# Fitting a minibinder to a Sel1 repeat protein

A surface made of leucines, isoleucines and aromatic rings, interrupted by lysines and arginines, poses a mixed chemical problem. A binder has to cover the greasy parts while leaving the polar groups access to water or a suitable partner. Here that surface is mostly helical and belongs to an Acinetobacter Sel1 repeat family protein, possibly just one domain of it.

Target sequence: MDITKIIDLLKNTLLTYFKHKDIHHPLYISEAYLYYQRARYYEFLIIPNHFHTDQNKTLFSDSNERNAMWCFLRSATKGHSSAQFKLGQCYLNGQLGLVSNTLKAKEWLKLAANQGHIEAQSELNKISTPQRLC

The starting binder has 74 residues and three helices, with the first supplying most of the interface.

Starting binder: SEAETTAKLMAVDDAIEALRRGDSISAVIASLQGKLREYERMDRESSSPAKRSMARGVAELIRQMIPILRRARA

This is the structural model for those sequences.
Amino acid sequence: MDITKIIDLLKNTLLTYFKHKDIHHPLYISEAYLYYQRARYYEFLIIPNHFHTDQNKTLFSDSNERNAMWCFLRSATKGHSSAQFKLGQCYLNGQLGLVSNTLKAKEWLKLAANQGHIEAQSELNKISTPQRLC
Amino acid sequence: SEAETTAKLMAVDDAIEALRRGDSISAVIASLQGKLREYERMDRESSSPAKRSMARGVAELIRQMIPILRRARA
């Protein structure tokens, strides 16, 4: 059986599963969307820090956290608006191992807002309005 | 769940990419068997019902994938 037939059979396992959930998306998923989904998966795997059974986590800034950040970055660089929004939030709040950086946050939020991402525009409006929270 | 959908997509895409870069069918099977063991462990041991449910569904998909690759190897 050649490689092309094997690939088609593997894809068919997904088609059966996604039959009732807009199955047409798996065959035409953009690379940007694929990396966005991988980032969300790694984010889902992040374990709350109250669970310490092994020494392997002593200095660990969670590898799932790092992988999530890198996958969001790859997705955002490829133009995915929700990933651009997510990076903007992470730069605002110092999340996923990023150091807070409002200038970088604005850059990513602008890219997302320019694509029509409503929440990104809302965040930009908040950043542009002076706040006296301290 | 969104996590289950994503994990299933990743399992299939990772196998396809391995085949396209020239990995042997046996290497792809071994990689899938490793993933299967990890999802089976998560289903048994995770304190999160959501993670256990996701792991169960992904393990079922991987169990369908392995026979396809075994037949193709023959």

Every effect described here comes from a computed assessment of a modelled interface, so neither structures nor outcomes are measurements. Each variant makes one edit to the binder and is compared with the reference, the best design up to that point.

## E4N

E4N, in the first helix, is predicted to be harmless. The glutamate only grazes the target's Y17, and asparagine finds no lasting contact, so there seems to be little to lose. The starting design remains the reference.

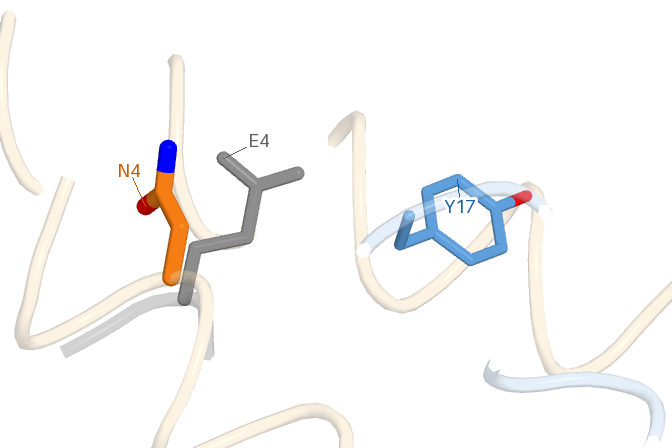
E4N near the target's Y17, with the old side chain in gray, the new one in orange and target residues in blue. In every panel, a dashed line is a polar contact in that particular model; the discussion ignores those that don't recur across predictions.

## K8F

K8F outperforms the reference by a wide margin in silico. The first-helix lysine rests against the target's Y17, while phenylalanine also reaches T13 and L14. A broad, uncharged ring probably covers this patch better than a flexible chain with a charged tip. The binder's E4 also gains a hydrogen bond to the target's Y17. K8F is carried forward.

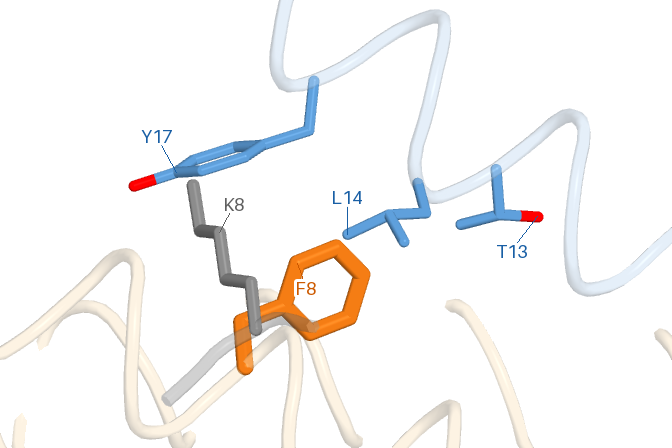
K8F beside the target's T13, L14 and Y17.

## T6N

T6N is predicted to be helpful. Both residues sit against the target's Q37 and Y41, but asparagine adds a hydrogen bond to Q37. Its amide can both donate and accept, which plausibly makes it a good partner for glutamine. The edit joins the reference.

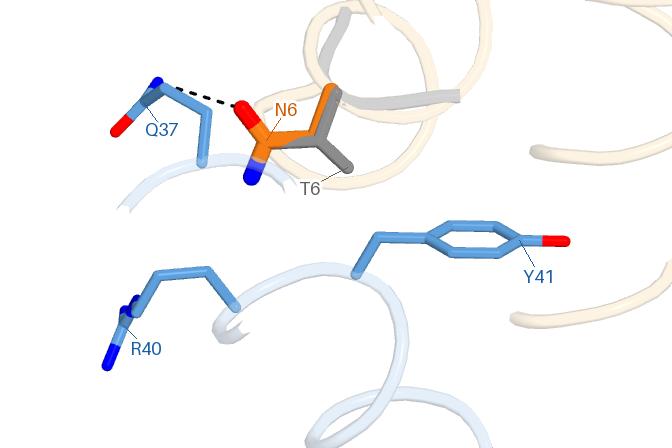
T6N with the target's Q37, R40 and Y41.

## L9I

L9I underperforms in silico. Leucine, midway along the first helix, nestles against the target's L14, L34 and Q37. Isoleucine trades L34 for F18 and Y33. Since the two are equally greasy, shape is a likely cause: isoleucine branches closer to the backbone. Leucine stays.

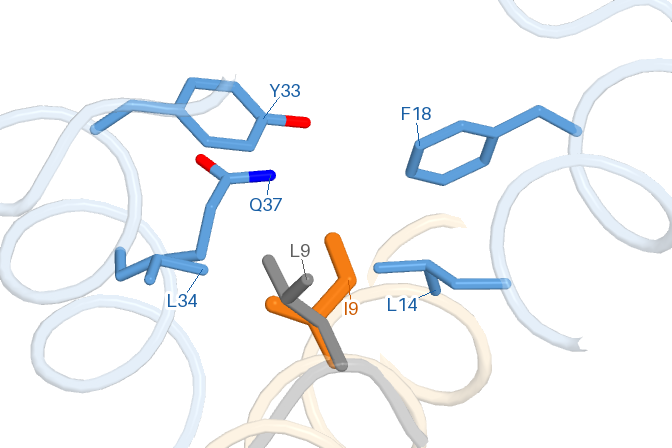
L9I among the target's L14, F18, Y33, L34 and Q37.

## Y39F

In the second helix, Y39F is predicted to be neutral. Removing the hydroxyl removes a hydrogen bond to the target's Y41, which the remaining ring hardly reaches. That bond appears dispensable, but the edit offers no advantage and is set aside.

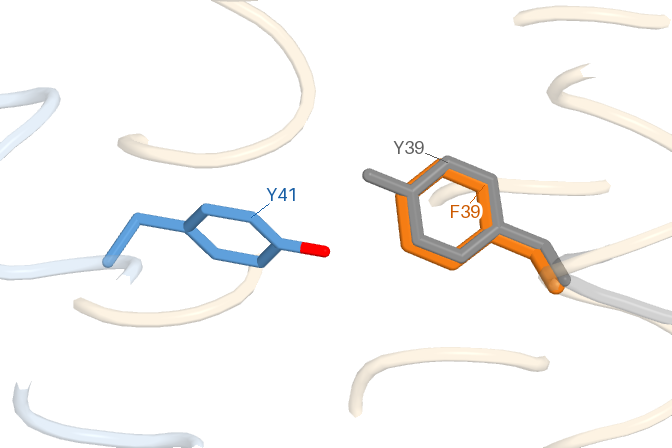
Y39F next to the target's Y41.

## L61W

L61W performs about as well as the reference in silico. The third-helix leucine touches the target's Y17, and tryptophan extends to T16 and H20. The binder's E4 also picks up a salt bridge to the target's K21. These extra contacts bring no evident benefit, and the reference is unchanged.

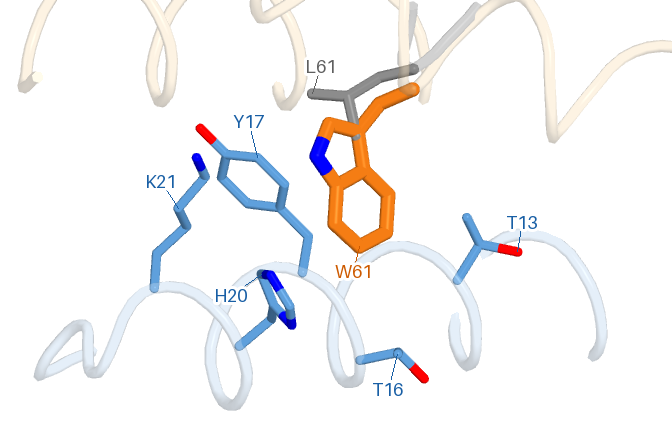
L61W near the target's T13, T16, Y17, H20 and K21.

## L19E

L19E is predicted to be severely harmful. Leucine, late in the first helix, lies against the target's I3 and I7. With glutamate, the model cannot place the binder reliably, so the new contacts are unknown. A carboxylate would presumably be costly to strip of water beside these isoleucines. The edit is dropped.

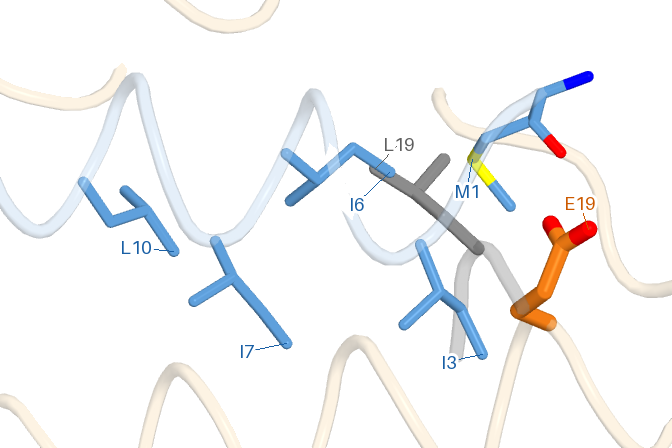
L19E with the target's M1, I3, I6, I7 and L10.

## R20P

R20P also underperforms badly in silico. The arginine sits near a like charge, the target's K11, but the proline variant yields no dependable binding arrangement. Proline lacks the backbone NH that helices use for hydrogen bonding, so it may distort this end of the first helix. Arginine is retained.

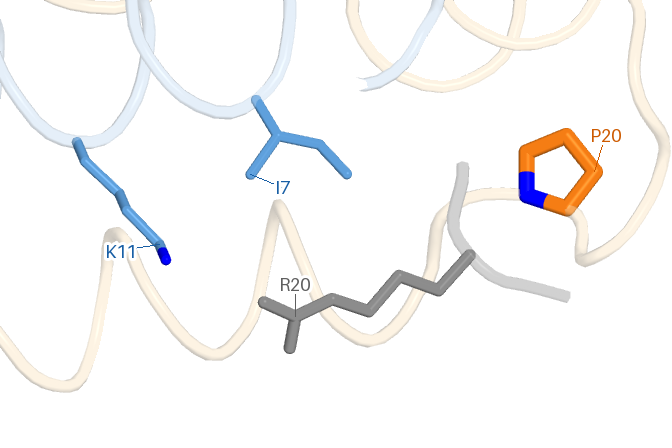
R20P, laid onto the earlier design's pose, near the target's I7 and K11.

## E2V

At the start of the first helix, E2V is predicted to be very harmful. Glutamate forms a salt bridge with the target's R40, whereas the short, uncharged valine only brushes it. Losing that charge pair is the simplest explanation, and E2 stays.

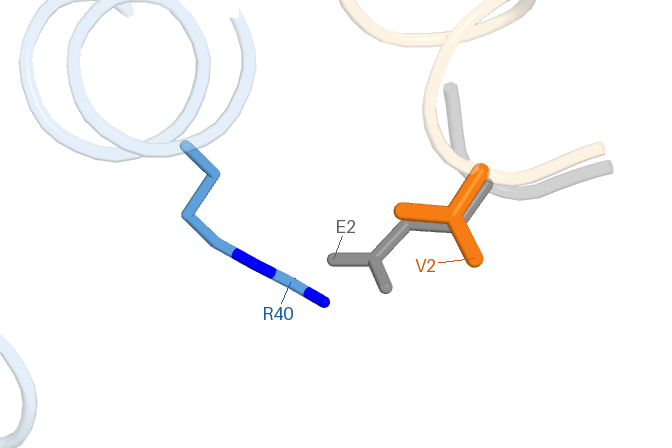
E2V opposite the target's R40.

## I68V

The third-helix edit I68V makes no appreciable difference in silico. Isoleucine is only marginally in contact with the target's T13, and the smaller valine has no consistent partner. This position seems to contribute little here, and the reference stands.

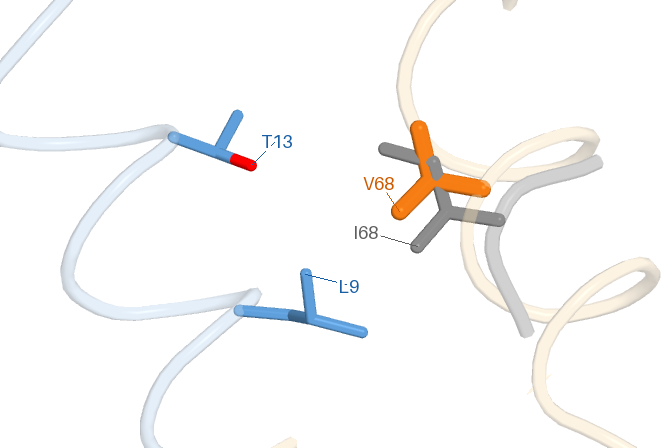
I68V near the target's L9 and T13.

## D14V

D14V falls far short of the reference in silico. The first-helix aspartate pairs with the target's R38, while valine makes no stable contact. The binder's E17 forms its own salt bridge to that arginine, apparently without compensating. The binder's E4 and T5 also lose hydrogen bonds to the target's Y17, so the damage may extend beyond the charge pair. D14 is kept.

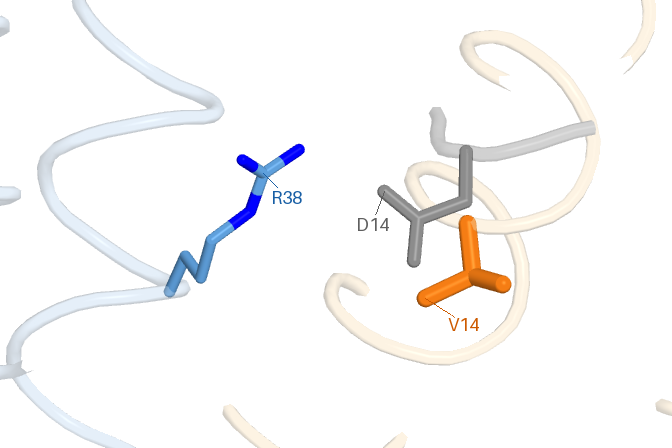
D14V facing the target's R38.

## D13Y

One position earlier, D13Y is predicted to be helpful. This aspartate touches the target's L34 and also forms a salt bridge with R38. Tyrosine gives up the bridge and spreads across the target's L14, I29 and L34. Covering that hydrophobic patch seems worth more, perhaps because the binder's D14 still pairs with the arginine. The binder's N6 also gains a hydrogen bond to the backbone of the target's Q37. This variant becomes the reference.

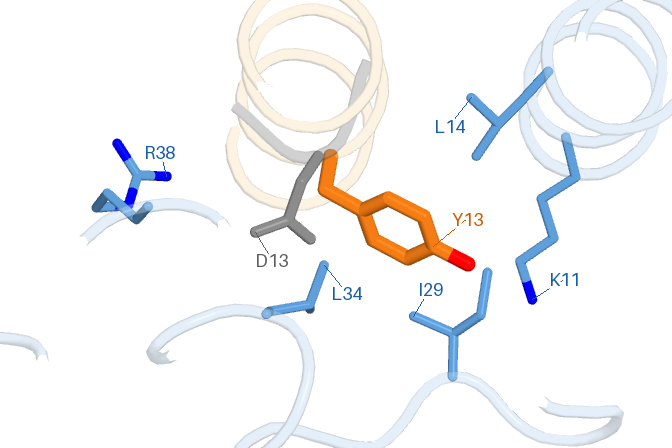
D13Y with the target's K11, L14, I29, L34 and R38.

## R20A

R20A underperforms the reference in silico. In this reference, the arginine leans on the target's I7 while still lying near K11. Alanine removes the like-charge pairing but no longer holds any contact, suggesting that the long side chain's packing outweighs the repulsion. R20 stays.

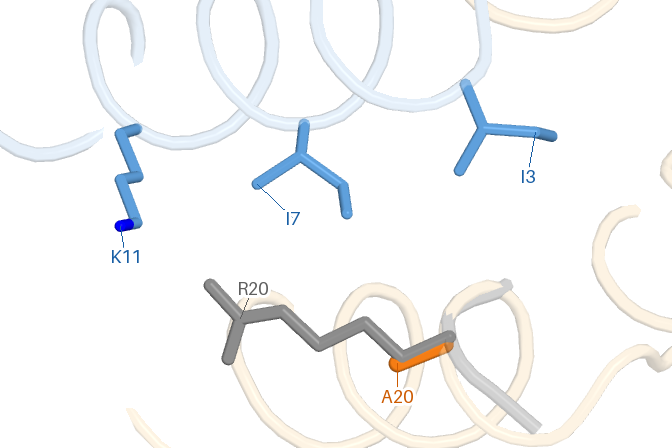
R20A near the target's I3, I7 and K11.

## F8L

A large loss is predicted for F8L. Phenylalanine spans the target's T13, L14 and Y17, whereas leucine touches Y17 and F18. The binder's T5 also loses its hydrogen bond and packing with the target's Y17. Like lysine before it, leucine misses the target's T13 and L14, which suggests that the ring's size and shape matter beyond simple greasiness. F8 is retained.

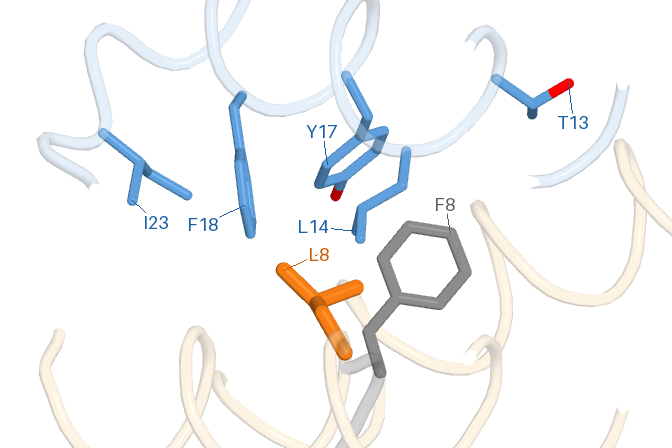
F8L among the target's T13, L14, Y17, F18 and I23.

## M54I

M54I, in the third helix, is predicted to be strongly harmful. Methionine lies against the target's Y41 and F44, but isoleucine keeps only F44. Nearby, the binder's A50 loses the target's F44, and its K51 loses both packing and a backbone hydrogen bond with the target's L45. A long, flexible chain probably fits these rings better than a branched one. The edit is discarded.

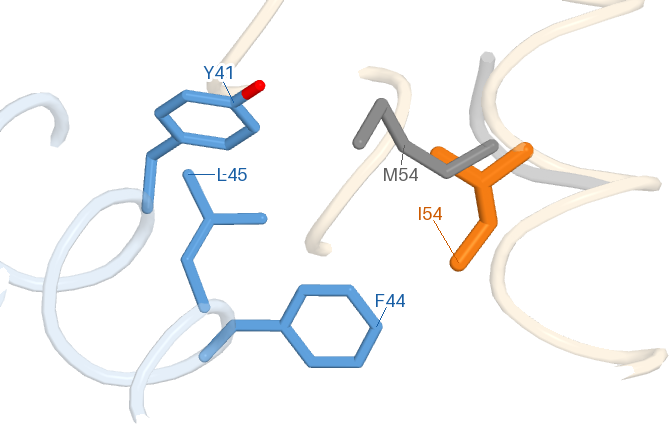
M54I beside the target's Y41, F44 and L45.

## L19M

L19M is predicted to be harmless. In this reference, leucine only skims the target's I3, I6, I7 and L10. Methionine settles against I3 and I6, while the binder's I16 loses the target's L10. Together with the glutamate result, this suggests that position 19 needs nonpolar character more than an exact shape. The reference keeps leucine.

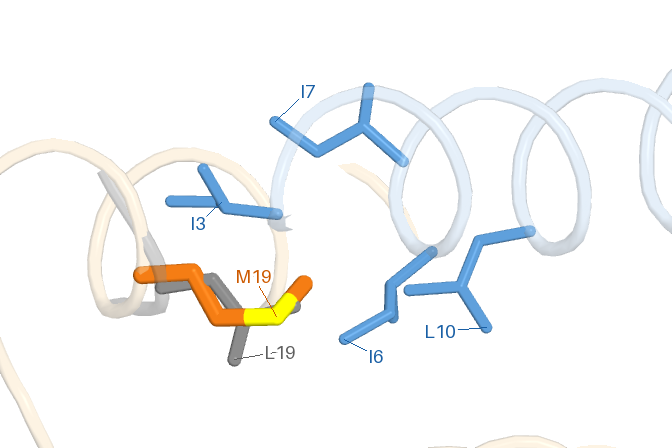
L19M with the target's I3, I6, I7 and L10.

## Y13E

Y13E underperforms in silico. Of tyrosine's partners on the target, glutamate keeps L34 but loses L14 and I29. Both acids tried here trail tyrosine, consistent with a patch that prefers a large, mostly nonpolar cover. Y13 stays.

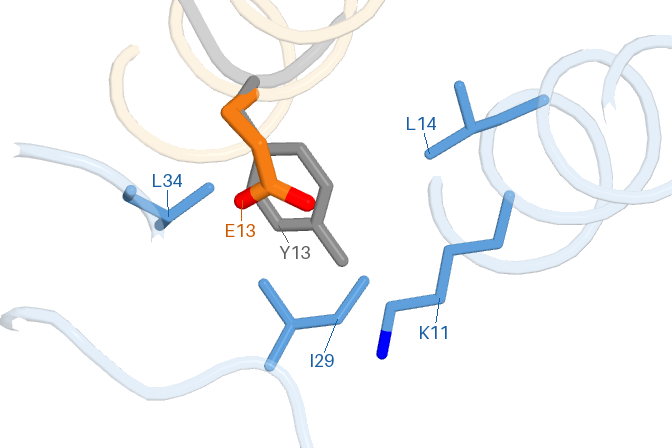
Y13E near the target's K11, L14, I29 and L34.

## I16R

I16R is predicted to be highly harmful. This first-helix isoleucine fits against the target's I7, L10 and K11, and the arginine variant has no trustworthy modelled placement. A bulky positive group probably suits neither the greasy residues nor the neighboring lysine. Isoleucine is kept.

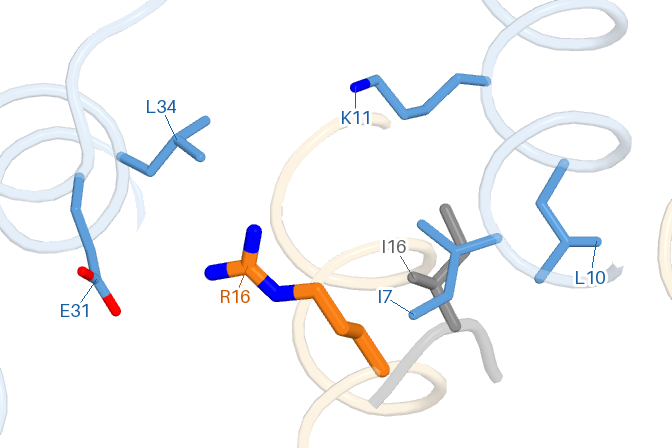
I16R with the target's I7, L10, K11, E31 and L34.

## The resulting design

The best design combines K8F, T6N and D13Y. It far outperforms the starting binder in silico, and its interface is predicted with confidence.

Final binder: SEAETNAFLMAVYDAIEALRRGDSISAVIASLQGKLREYERMDRESSSPAKRSMARGVAELIRQMIPILRRARA

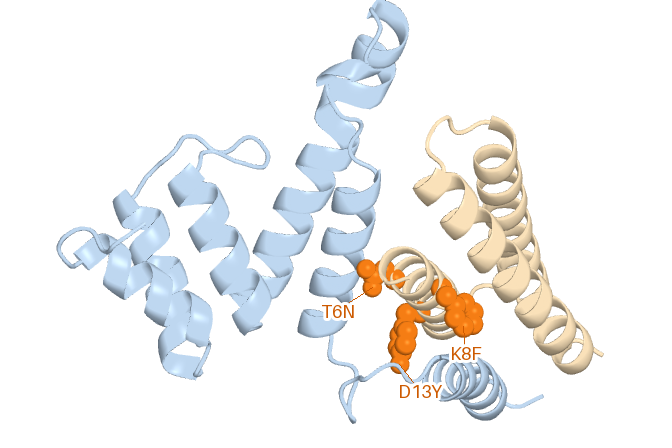
The final complex, with the target in pale blue, the binder in pale orange and the side chains that differ from the start as orange spheres.

## What this target wants

The predictions favor a first helix with aromatic rings at binder positions 8 and 13, covering the target's L14 from positions that also reach Y17 and the I29/L34 patch, respectively. They favor leucine at 9, isoleucine at 16 and leucine or methionine at 19, with arginine at 20 reaching the target's I7. In the third helix, methionine at 54 is preferred against the target's Y41 and F44.

The favored polar residues have specific partners: the binder's E2 with the target's R40, D14 with R38, and N6 with Q37. Binder positions 4, 39, 61 and 68 tolerate the replacements tried, with no predicted gain.

The models argue against putting the tested charges on greasy patches at 13, 16 and 19, replacing the acids at 2 and 14 with valine, or using proline or alanine at 20. They also discourage treating hydrophobic residues as interchangeable, since leucine at 8 and isoleucine at 9 or 54 all fare worse in silico.